User: Which surface of the target does this 88-residue minibinder cover? The target is a quercetin dioxygenase-like cupin family protein from Alphaproteobacteria.

Target sequence: MTERRRVDPIAAAAGLAEMEFRELASFNEGGVGVFWSEAGGPSPWEMHPACEEMLQVLEGEIEVEILPEDGGPGEKTVVSEGEFIVIPRRCWHRQRLLKRTKELYLTPGSSEHSMEEDPRG

Starting binder: KLDEEEKELLELMKKHLDRVEELLEIYEDEDLEKALRIAKNTLKRFLEKFEEGESVGFSKAVRREFFWVLYYAEDVISAVEEEIRRQQ

Reply: It covers several strands and their neighbouring loops. The binder's third helix sets Trp68 against the target's Phe21, Phe35 and Pro44, and Arg64 against its acidic Glu46 and Glu53. From the second helix, Arg45 reaches the target loop around Glu18. All structures and outcomes here are computed predictions, not measurements.

User: Does binding get worse or better with Arg64Ser in the binder?

Reply: Most likely neither, by prediction. Arginine forms salt bridges with target Glu46 and Glu53 and lies against Phe21, Tyr105 and Thr107. Serine keeps only a hydrogen bond to Glu46, and the contacts do not explain why that loss is tolerated. The starting binder remains the working design.

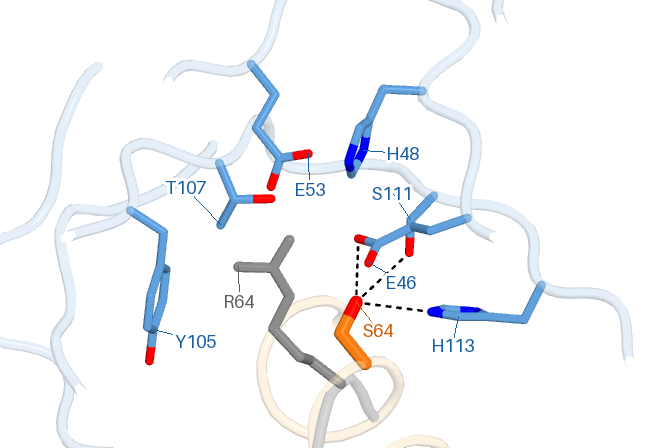
Arg64Ser, with the old side chain gray, the new one orange, and target residues including Glu46, Glu53 and Thr107 blue. In every panel, a dashed line is a polar contact in that particular model; the discussion ignores those that don't recur across predictions.

User: What is your verdict on Glu65Gln: a help, a hindrance or neither?

Reply: Neither, really, as modelled, so it is not kept. Both side chains rest against target Phe21, which suggests that this contact does not need a negative charge.

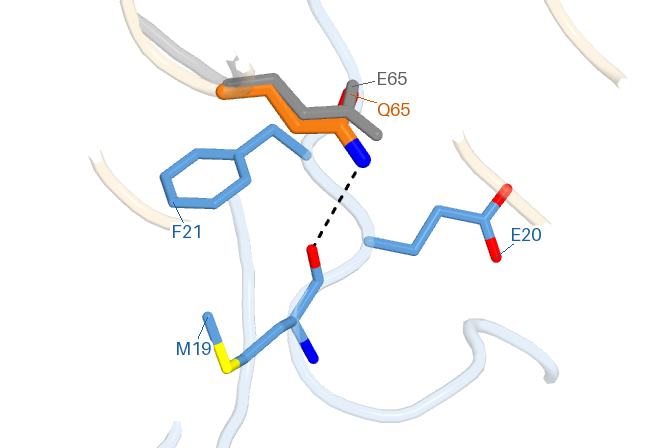
Glu65Gln beside target Met19, Glu20 and Phe21.

User: Does Glu65Tyr + Trp68Leu favour or disfavour binding?

Reply: It disfavours predicted binding and is dropped. Both original residues touch target Phe21, and Trp68 also reaches Phe35, Ser43, Pro44 and Gln95. The candidate has no reliable placement. Leucine may be too small for that patch, though the tyrosine could also be responsible.

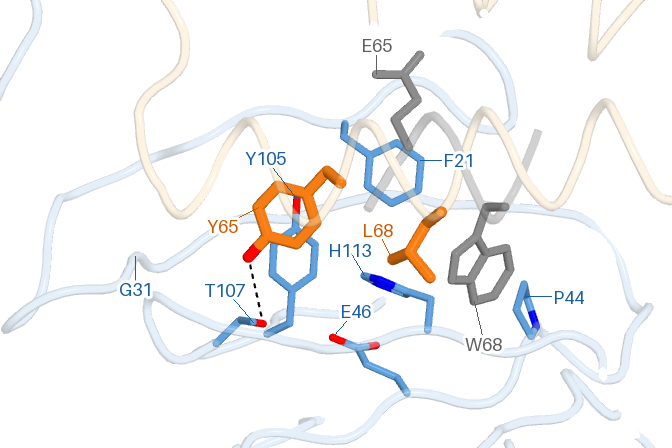
Glu65Tyr + Trp68Leu, with target residues including Phe21, Pro44 and Tyr105.

User: Tell me plainly whether Arg45Met + Phe67Arg helps or harms.

Reply: It harms predicted binding greatly and is rejected. Arg45 lies against target Ala17 and Glu20 and hydrogen-bonds to the Glu18 backbone, while Phe67 meets target His113. The new contacts are uncertain, but methionine cannot donate that bond, and arginine replaces an aromatic ring with a charge. Either could matter.

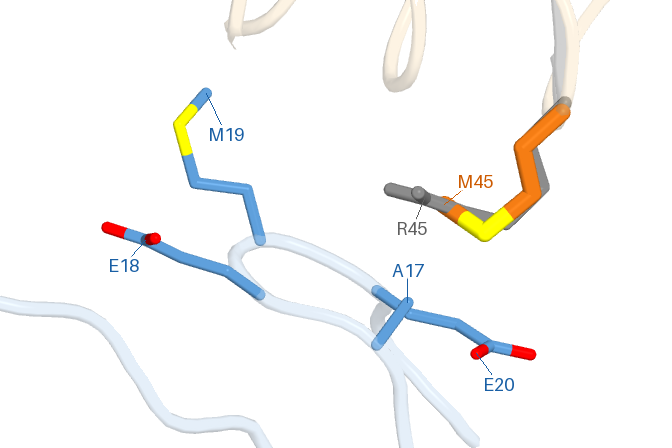
Arg45Met laid onto the earlier design's pose, beside target Ala17, Glu18 and Glu20.

User: Summarise the binding consequence of Tyr71Pro.

Reply: Reduced binding is predicted, so tyrosine stays. Its ring covers target Pro42, Ser43, Pro44 and Met115, whereas the candidate cannot be placed with confidence. Proline offers less surface and lacks a backbone amide hydrogen, so it probably disturbs the third helix too.

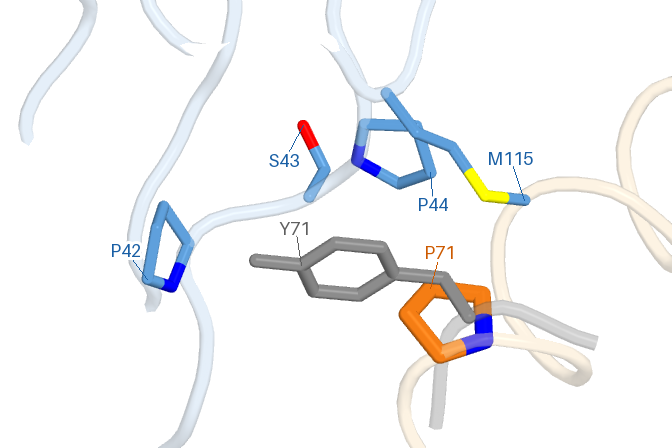
Tyr71Pro with target Pro42, Ser43, Pro44 and Met115.

User: Is binding worse or better with Val69Ile + Glu74Asp?

Reply: Most likely neither, the predictions say, and the pair is left behind. Isoleucine, like valine, only grazes target Met19. Glu74 brushes target Met115, and the shorter aspartate has no lasting contact, so there seems little to lose.

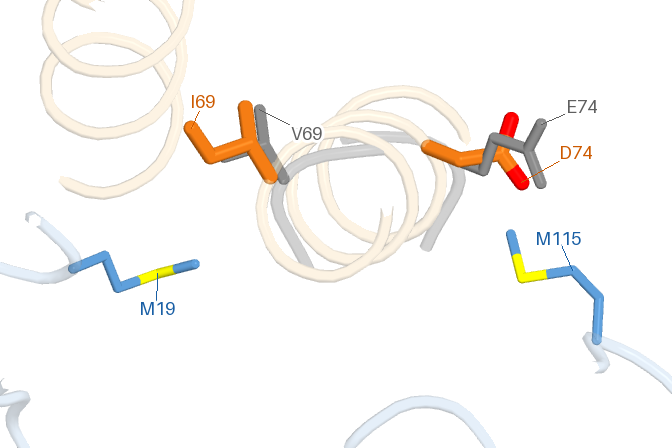
Val69Ile + Glu74Asp with target Met19 and Met115.

User: Is Arg45Glu + Leu70Lys a help, a hindrance or neither?

Reply: A predicted hindrance, and it is discarded. No dependable pose emerges. Glutamate cannot replace arginine's hydrogen bond to target Glu18 and may be repelled by that acidic loop. Lysine adds charge where Leu70 skims target Met115, so the blame cannot be assigned.

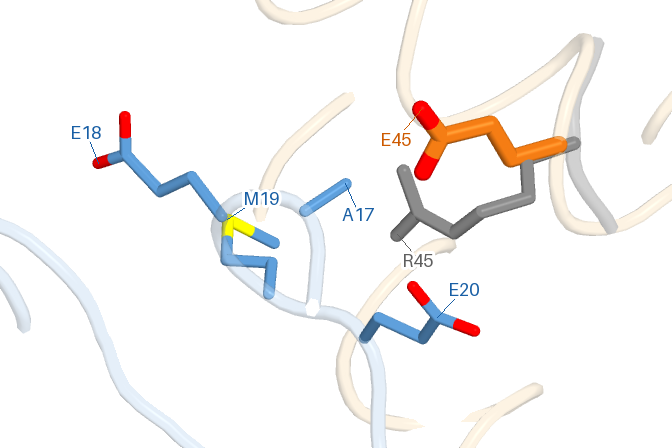
Arg45Glu laid onto the earlier design's pose, near target Glu18 and Glu20.

User: Comment on whether Phe67Ile + Tyr71Leu favours binding.

Reply: It disfavours binding as computed, so both rings stay. Phe67 meets target His113, and Tyr71 covers the target's Pro44 loop and Met115. The branched replacements may fit these surfaces less well, but their positions are uncertain and their effects cannot be separated.

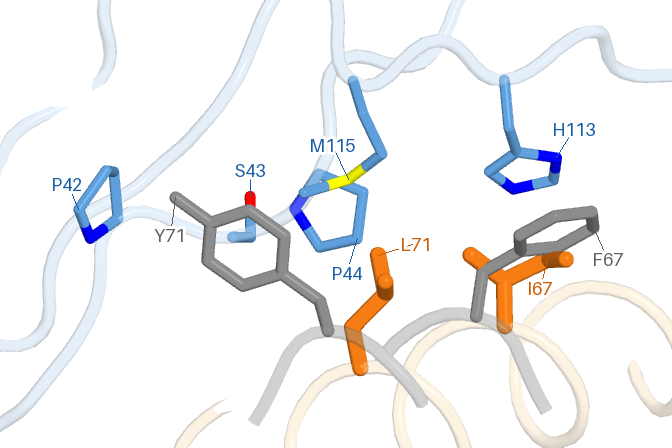
Phe67Ile + Tyr71Leu, with target residues including Pro44, His113 and Met115.

User: Does Arg45Phe + Lys60Ile help or harm?

Reply: It harms modelled binding and is not adopted. Phenylalanine cannot make Arg45's hydrogen bond to target Glu18, and isoleucine lacks the reach of Lys60, which rests on target Gly30 and Gly109. Without a trustworthy pose, either explanation remains open.

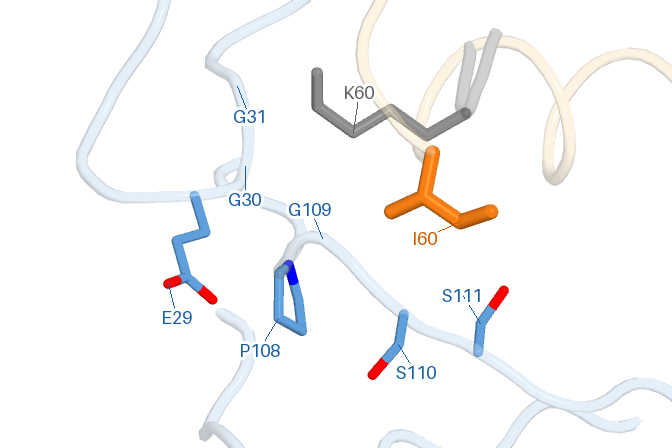
Lys60Ile, with target residues including Gly30 and Gly109.

User: What is the binding consequence of Tyr72Leu?

Reply: Essentially unaltered binding is expected, and the working design stands. Leucine takes over tyrosine's contact with target Met19, which binder Trp68 now touches too. A nonpolar side chain seems sufficient here, even without a ring.

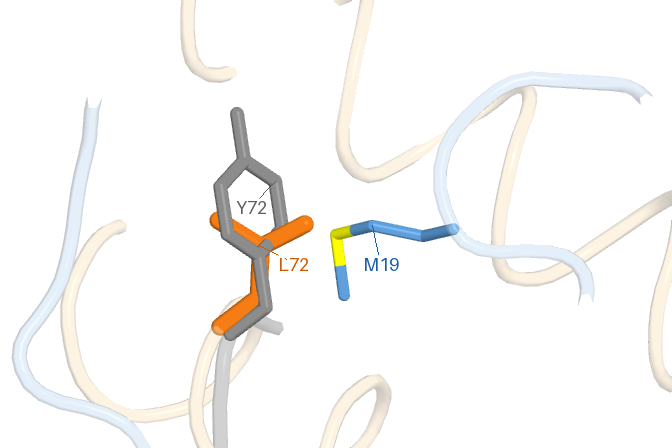
Tyr72Leu beside target Met19.

User: Does binding get worse or better with Trp68Tyr + Tyr71Met?

Reply: Better, by prediction, and this becomes the working design. Tyr68 keeps the contacts with target Phe21, Phe35, Ser43 and Pro44, adds Met19 and hydrogen-bonds to Gln95. Met71 gives up target Pro42 but holds Ser43, Pro44 and Met115. The gain could come from the new hydrogen bond, methionine's flexible fit or both.

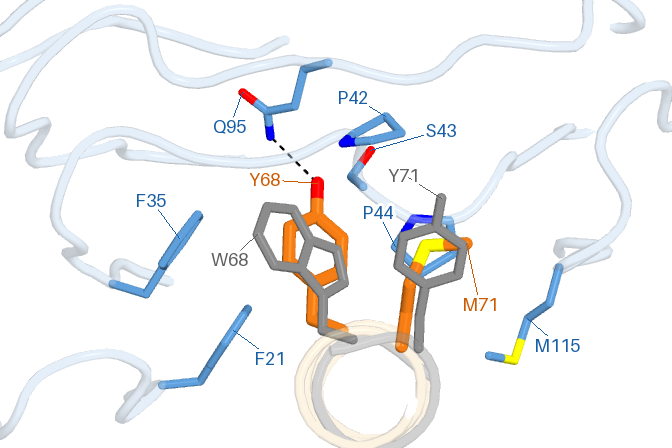
Trp68Tyr + Tyr71Met, with target residues including Phe21, Pro44, Gln95 and Met115.

User: What is your verdict on Tyr68Asp?

Reply: A large hindrance to predicted binding, so it is rejected. The tyrosine ring sits among target Met19, Phe21, Phe35 and Pro44, and the candidate finds no convincing pose. A short, charged aspartate would probably leave this greasy patch unfilled and be costly to bury.

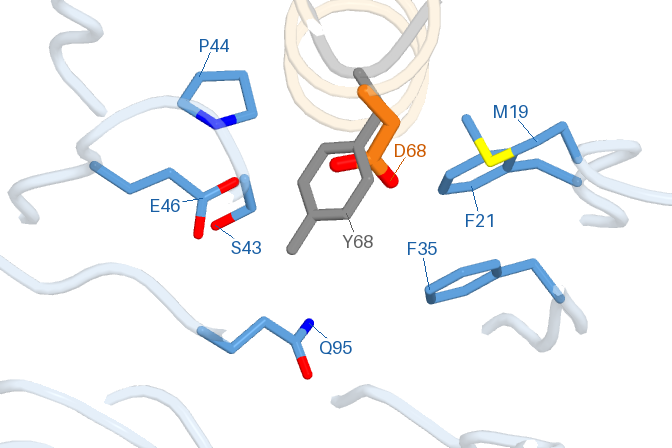
Tyr68Asp laid onto the earlier design's pose, with target residues including Phe21, Phe35 and Gln95.

User: Does Arg64Lys + Tyr68Trp favour or disfavour binding?

Reply: It strongly favours predicted binding, and both substitutions join Met71 in the working design. Lys64 keeps the salt bridges to target Glu46 and Glu53, loses the one arginine makes to Glu103 in the preceding design, and gains Phe21 and Thr107. Trp68 gives up target Met19 and the Gln95 hydrogen bond but reaches Leu97. Binder Arg45, Lys60 and Ala61 also gain contacts with target Ala17, Gly30 and Phe21, respectively. The whole binder may sit better, though neither substitution can take sole credit.

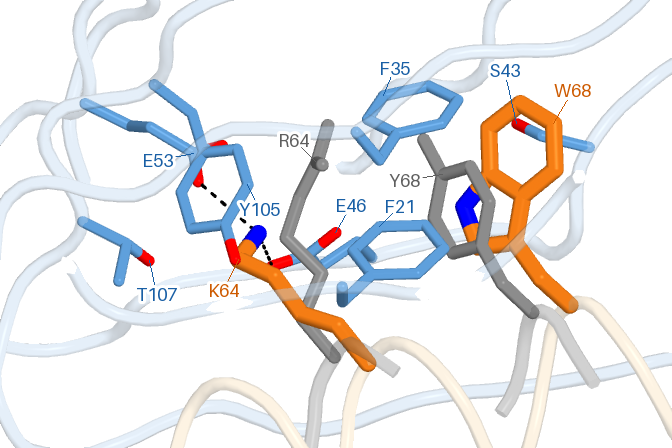
Arg64Lys + Tyr68Trp, with target residues including Phe21, Phe35, Glu46 and Glu53.

User: Tell me plainly whether Val69Leu helps or harms.

Reply: It helps, as modelled, and is carried forward. Valine hardly reaches target Met19, whereas leucine settles against it. Branching farther from the backbone may provide reach that isoleucine lacks, although that earlier candidate differs at other positions too.

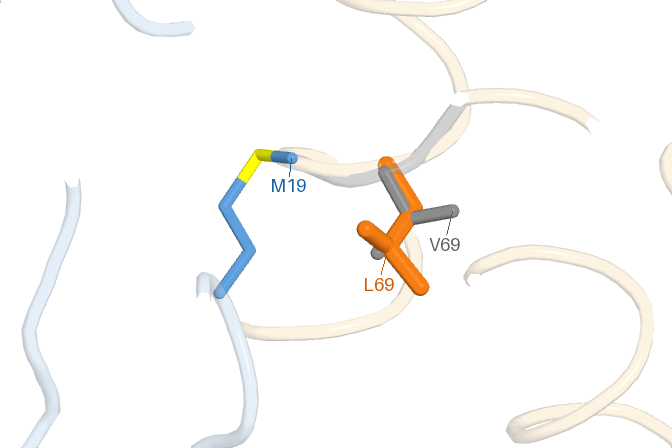
Val69Leu beside target Met19.

User: Summarise the consequence of Lys34Arg + Arg45Phe.

Reply: Greatly reduced binding is predicted, and the pair is dropped. Lys34, on the binder's second helix, has no stable target contact, while Arg45 holds the target's Glu18 loop. Position 45 is therefore the likelier cause, but the candidate's placement is too uncertain to show it.

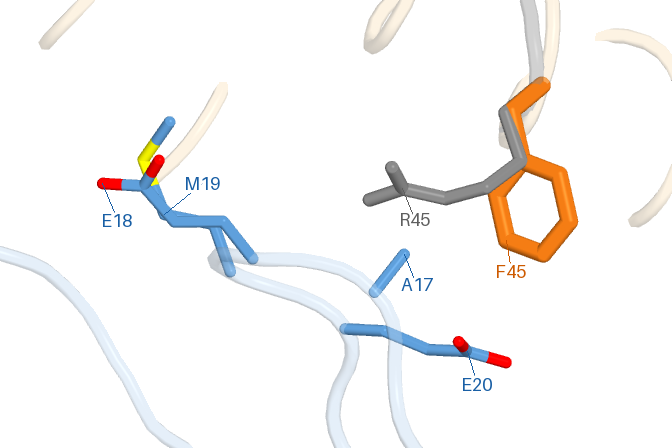
Arg45Phe laid onto the earlier design's pose, beside target Ala17, Glu18 and Glu20.

User: Is binding worse or better with Arg45Phe + Lys64Arg?

Reply: Far worse, by prediction, so neither is kept. The pair removes the hydrogen-bond donor for target Glu18 and puts a bulkier charged group where lysine meets target Glu46 and Glu53. Both could contribute, and the new contacts are unresolved.

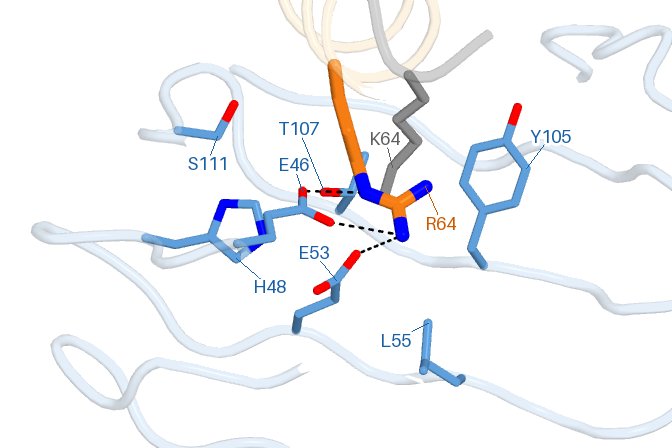
Lys64Arg, with target residues including Glu46, Glu53 and Tyr105.

User: Is Lys34Arg + Lys64Arg a help, a hindrance or neither?

Reply: A major computed hindrance, and it is set aside. Position 34 still makes no steady contact. Arg64 retains lysine's target partners and even adds a hydrogen bond to Thr107, while binder Ala61 loses target Glu23. These contacts hardly explain so large a drop. Arginine's bulk may shift the helix, but its effect is not isolated.

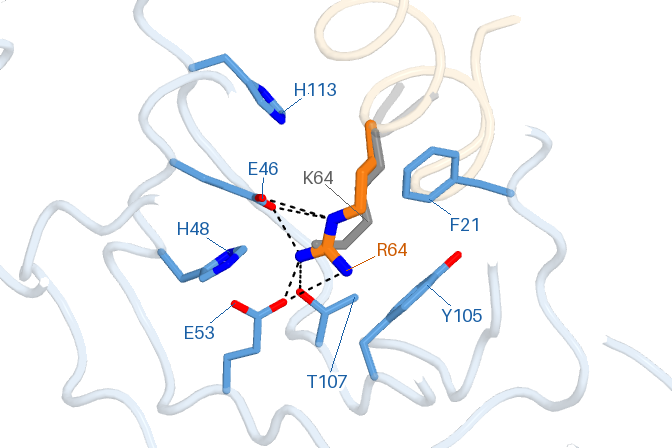
Lys64Arg, with target residues including Phe21, Glu46, Glu53 and Thr107.

User: Comment on whether Glu65Gln + Met71Leu favours binding.

Reply: It disfavours modelled binding and is not retained. Gln65 keeps glutamate's hydrogen bond to the target's Phe21 backbone and adds one to that of Met19. Leu71 touches the same target residues as methionine, and binder Trp68 gains target Pro44. However, binder Arg45 loses its bond to target Glu18, and binder Glu74 leaves target Met115. Since Glu65Gln alone is neutral in the starting binder, suspicion leans towards leucine.

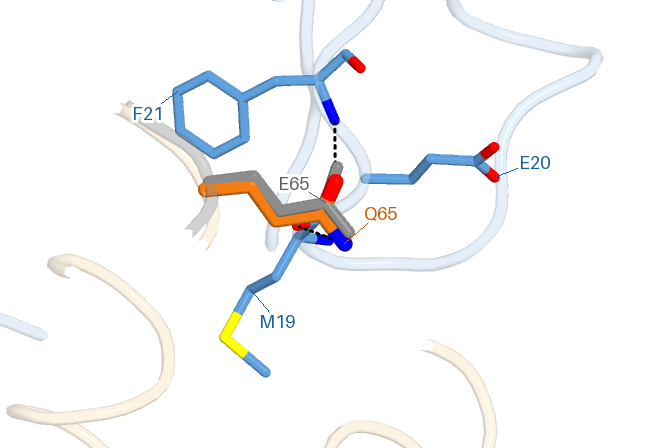
Glu65Gln with target Met19, Glu20 and Phe21.

User: Does Arg45Phe alone help or harm?

Reply: It severely harms predicted binding, so arginine stays. With phenylalanine replacing the side chain that holds target Ala17, Glu18 and Glu20, the binder has no reliable pose. This substitution could by itself account for the losses in pairs containing it, probably because the acidic loop suits a positively charged hydrogen-bond donor.

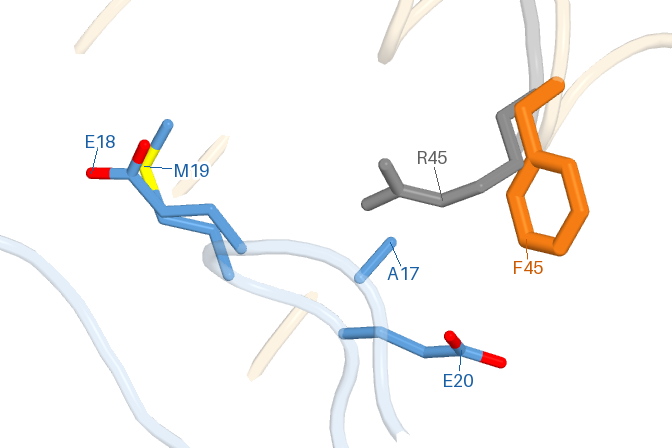
Arg45Phe laid onto the earlier design's pose, with target Ala17, Glu18, Met19 and Glu20.

User: Which design comes out best overall?

Reply: The one carrying Arg64Lys + Val69Leu + Tyr71Met. It is predicted to bind far better than the start, with a confidently modelled interface.

Final binder: KLDEEEKELLELMKKHLDRVEELLEIYEDEDLEKALRIAKNTLKRFLEKFEEGESVGFSKAVRKEFFWLLMYAEDVISAVEEEIRRQQ

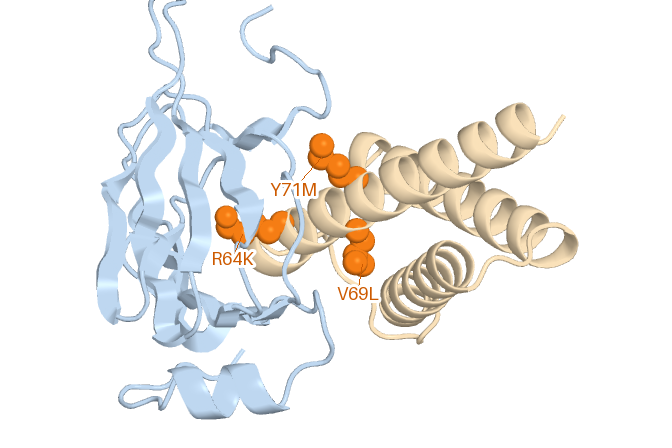
The whole final complex, with the target pale blue, the binder pale orange and side chains that differ from the start as orange spheres.

User: What does this target want from a binder?

Reply: The predictions favour a large aromatic residue at binder position 68, against target Phe21 and Phe35. The best design uses tryptophan, though tyrosine also fits. They favour Arg45 on the target's Glu18 loop and Lys64 at its Glu46 and Glu53. The preference for lysine over arginine comes from paired substitutions, and serine matches arginine in the starting binder, so fit may matter more than charge there.

Around these, the predictions favour flexible Met71 on target Pro44 and Met115, Leu69 on target Met19, and keeping Phe67 by target His113 and Lys60 by target Glu23 and Gly30. Glutamine at 65 and leucine at 72 are tolerated in the starting binder.

They argue most directly against phenylalanine at 45, aspartate at 68 and proline at 71. Methionine or glutamate at 45 and leucine at 68 or 71 also look best avoided, though that evidence comes only from pairs.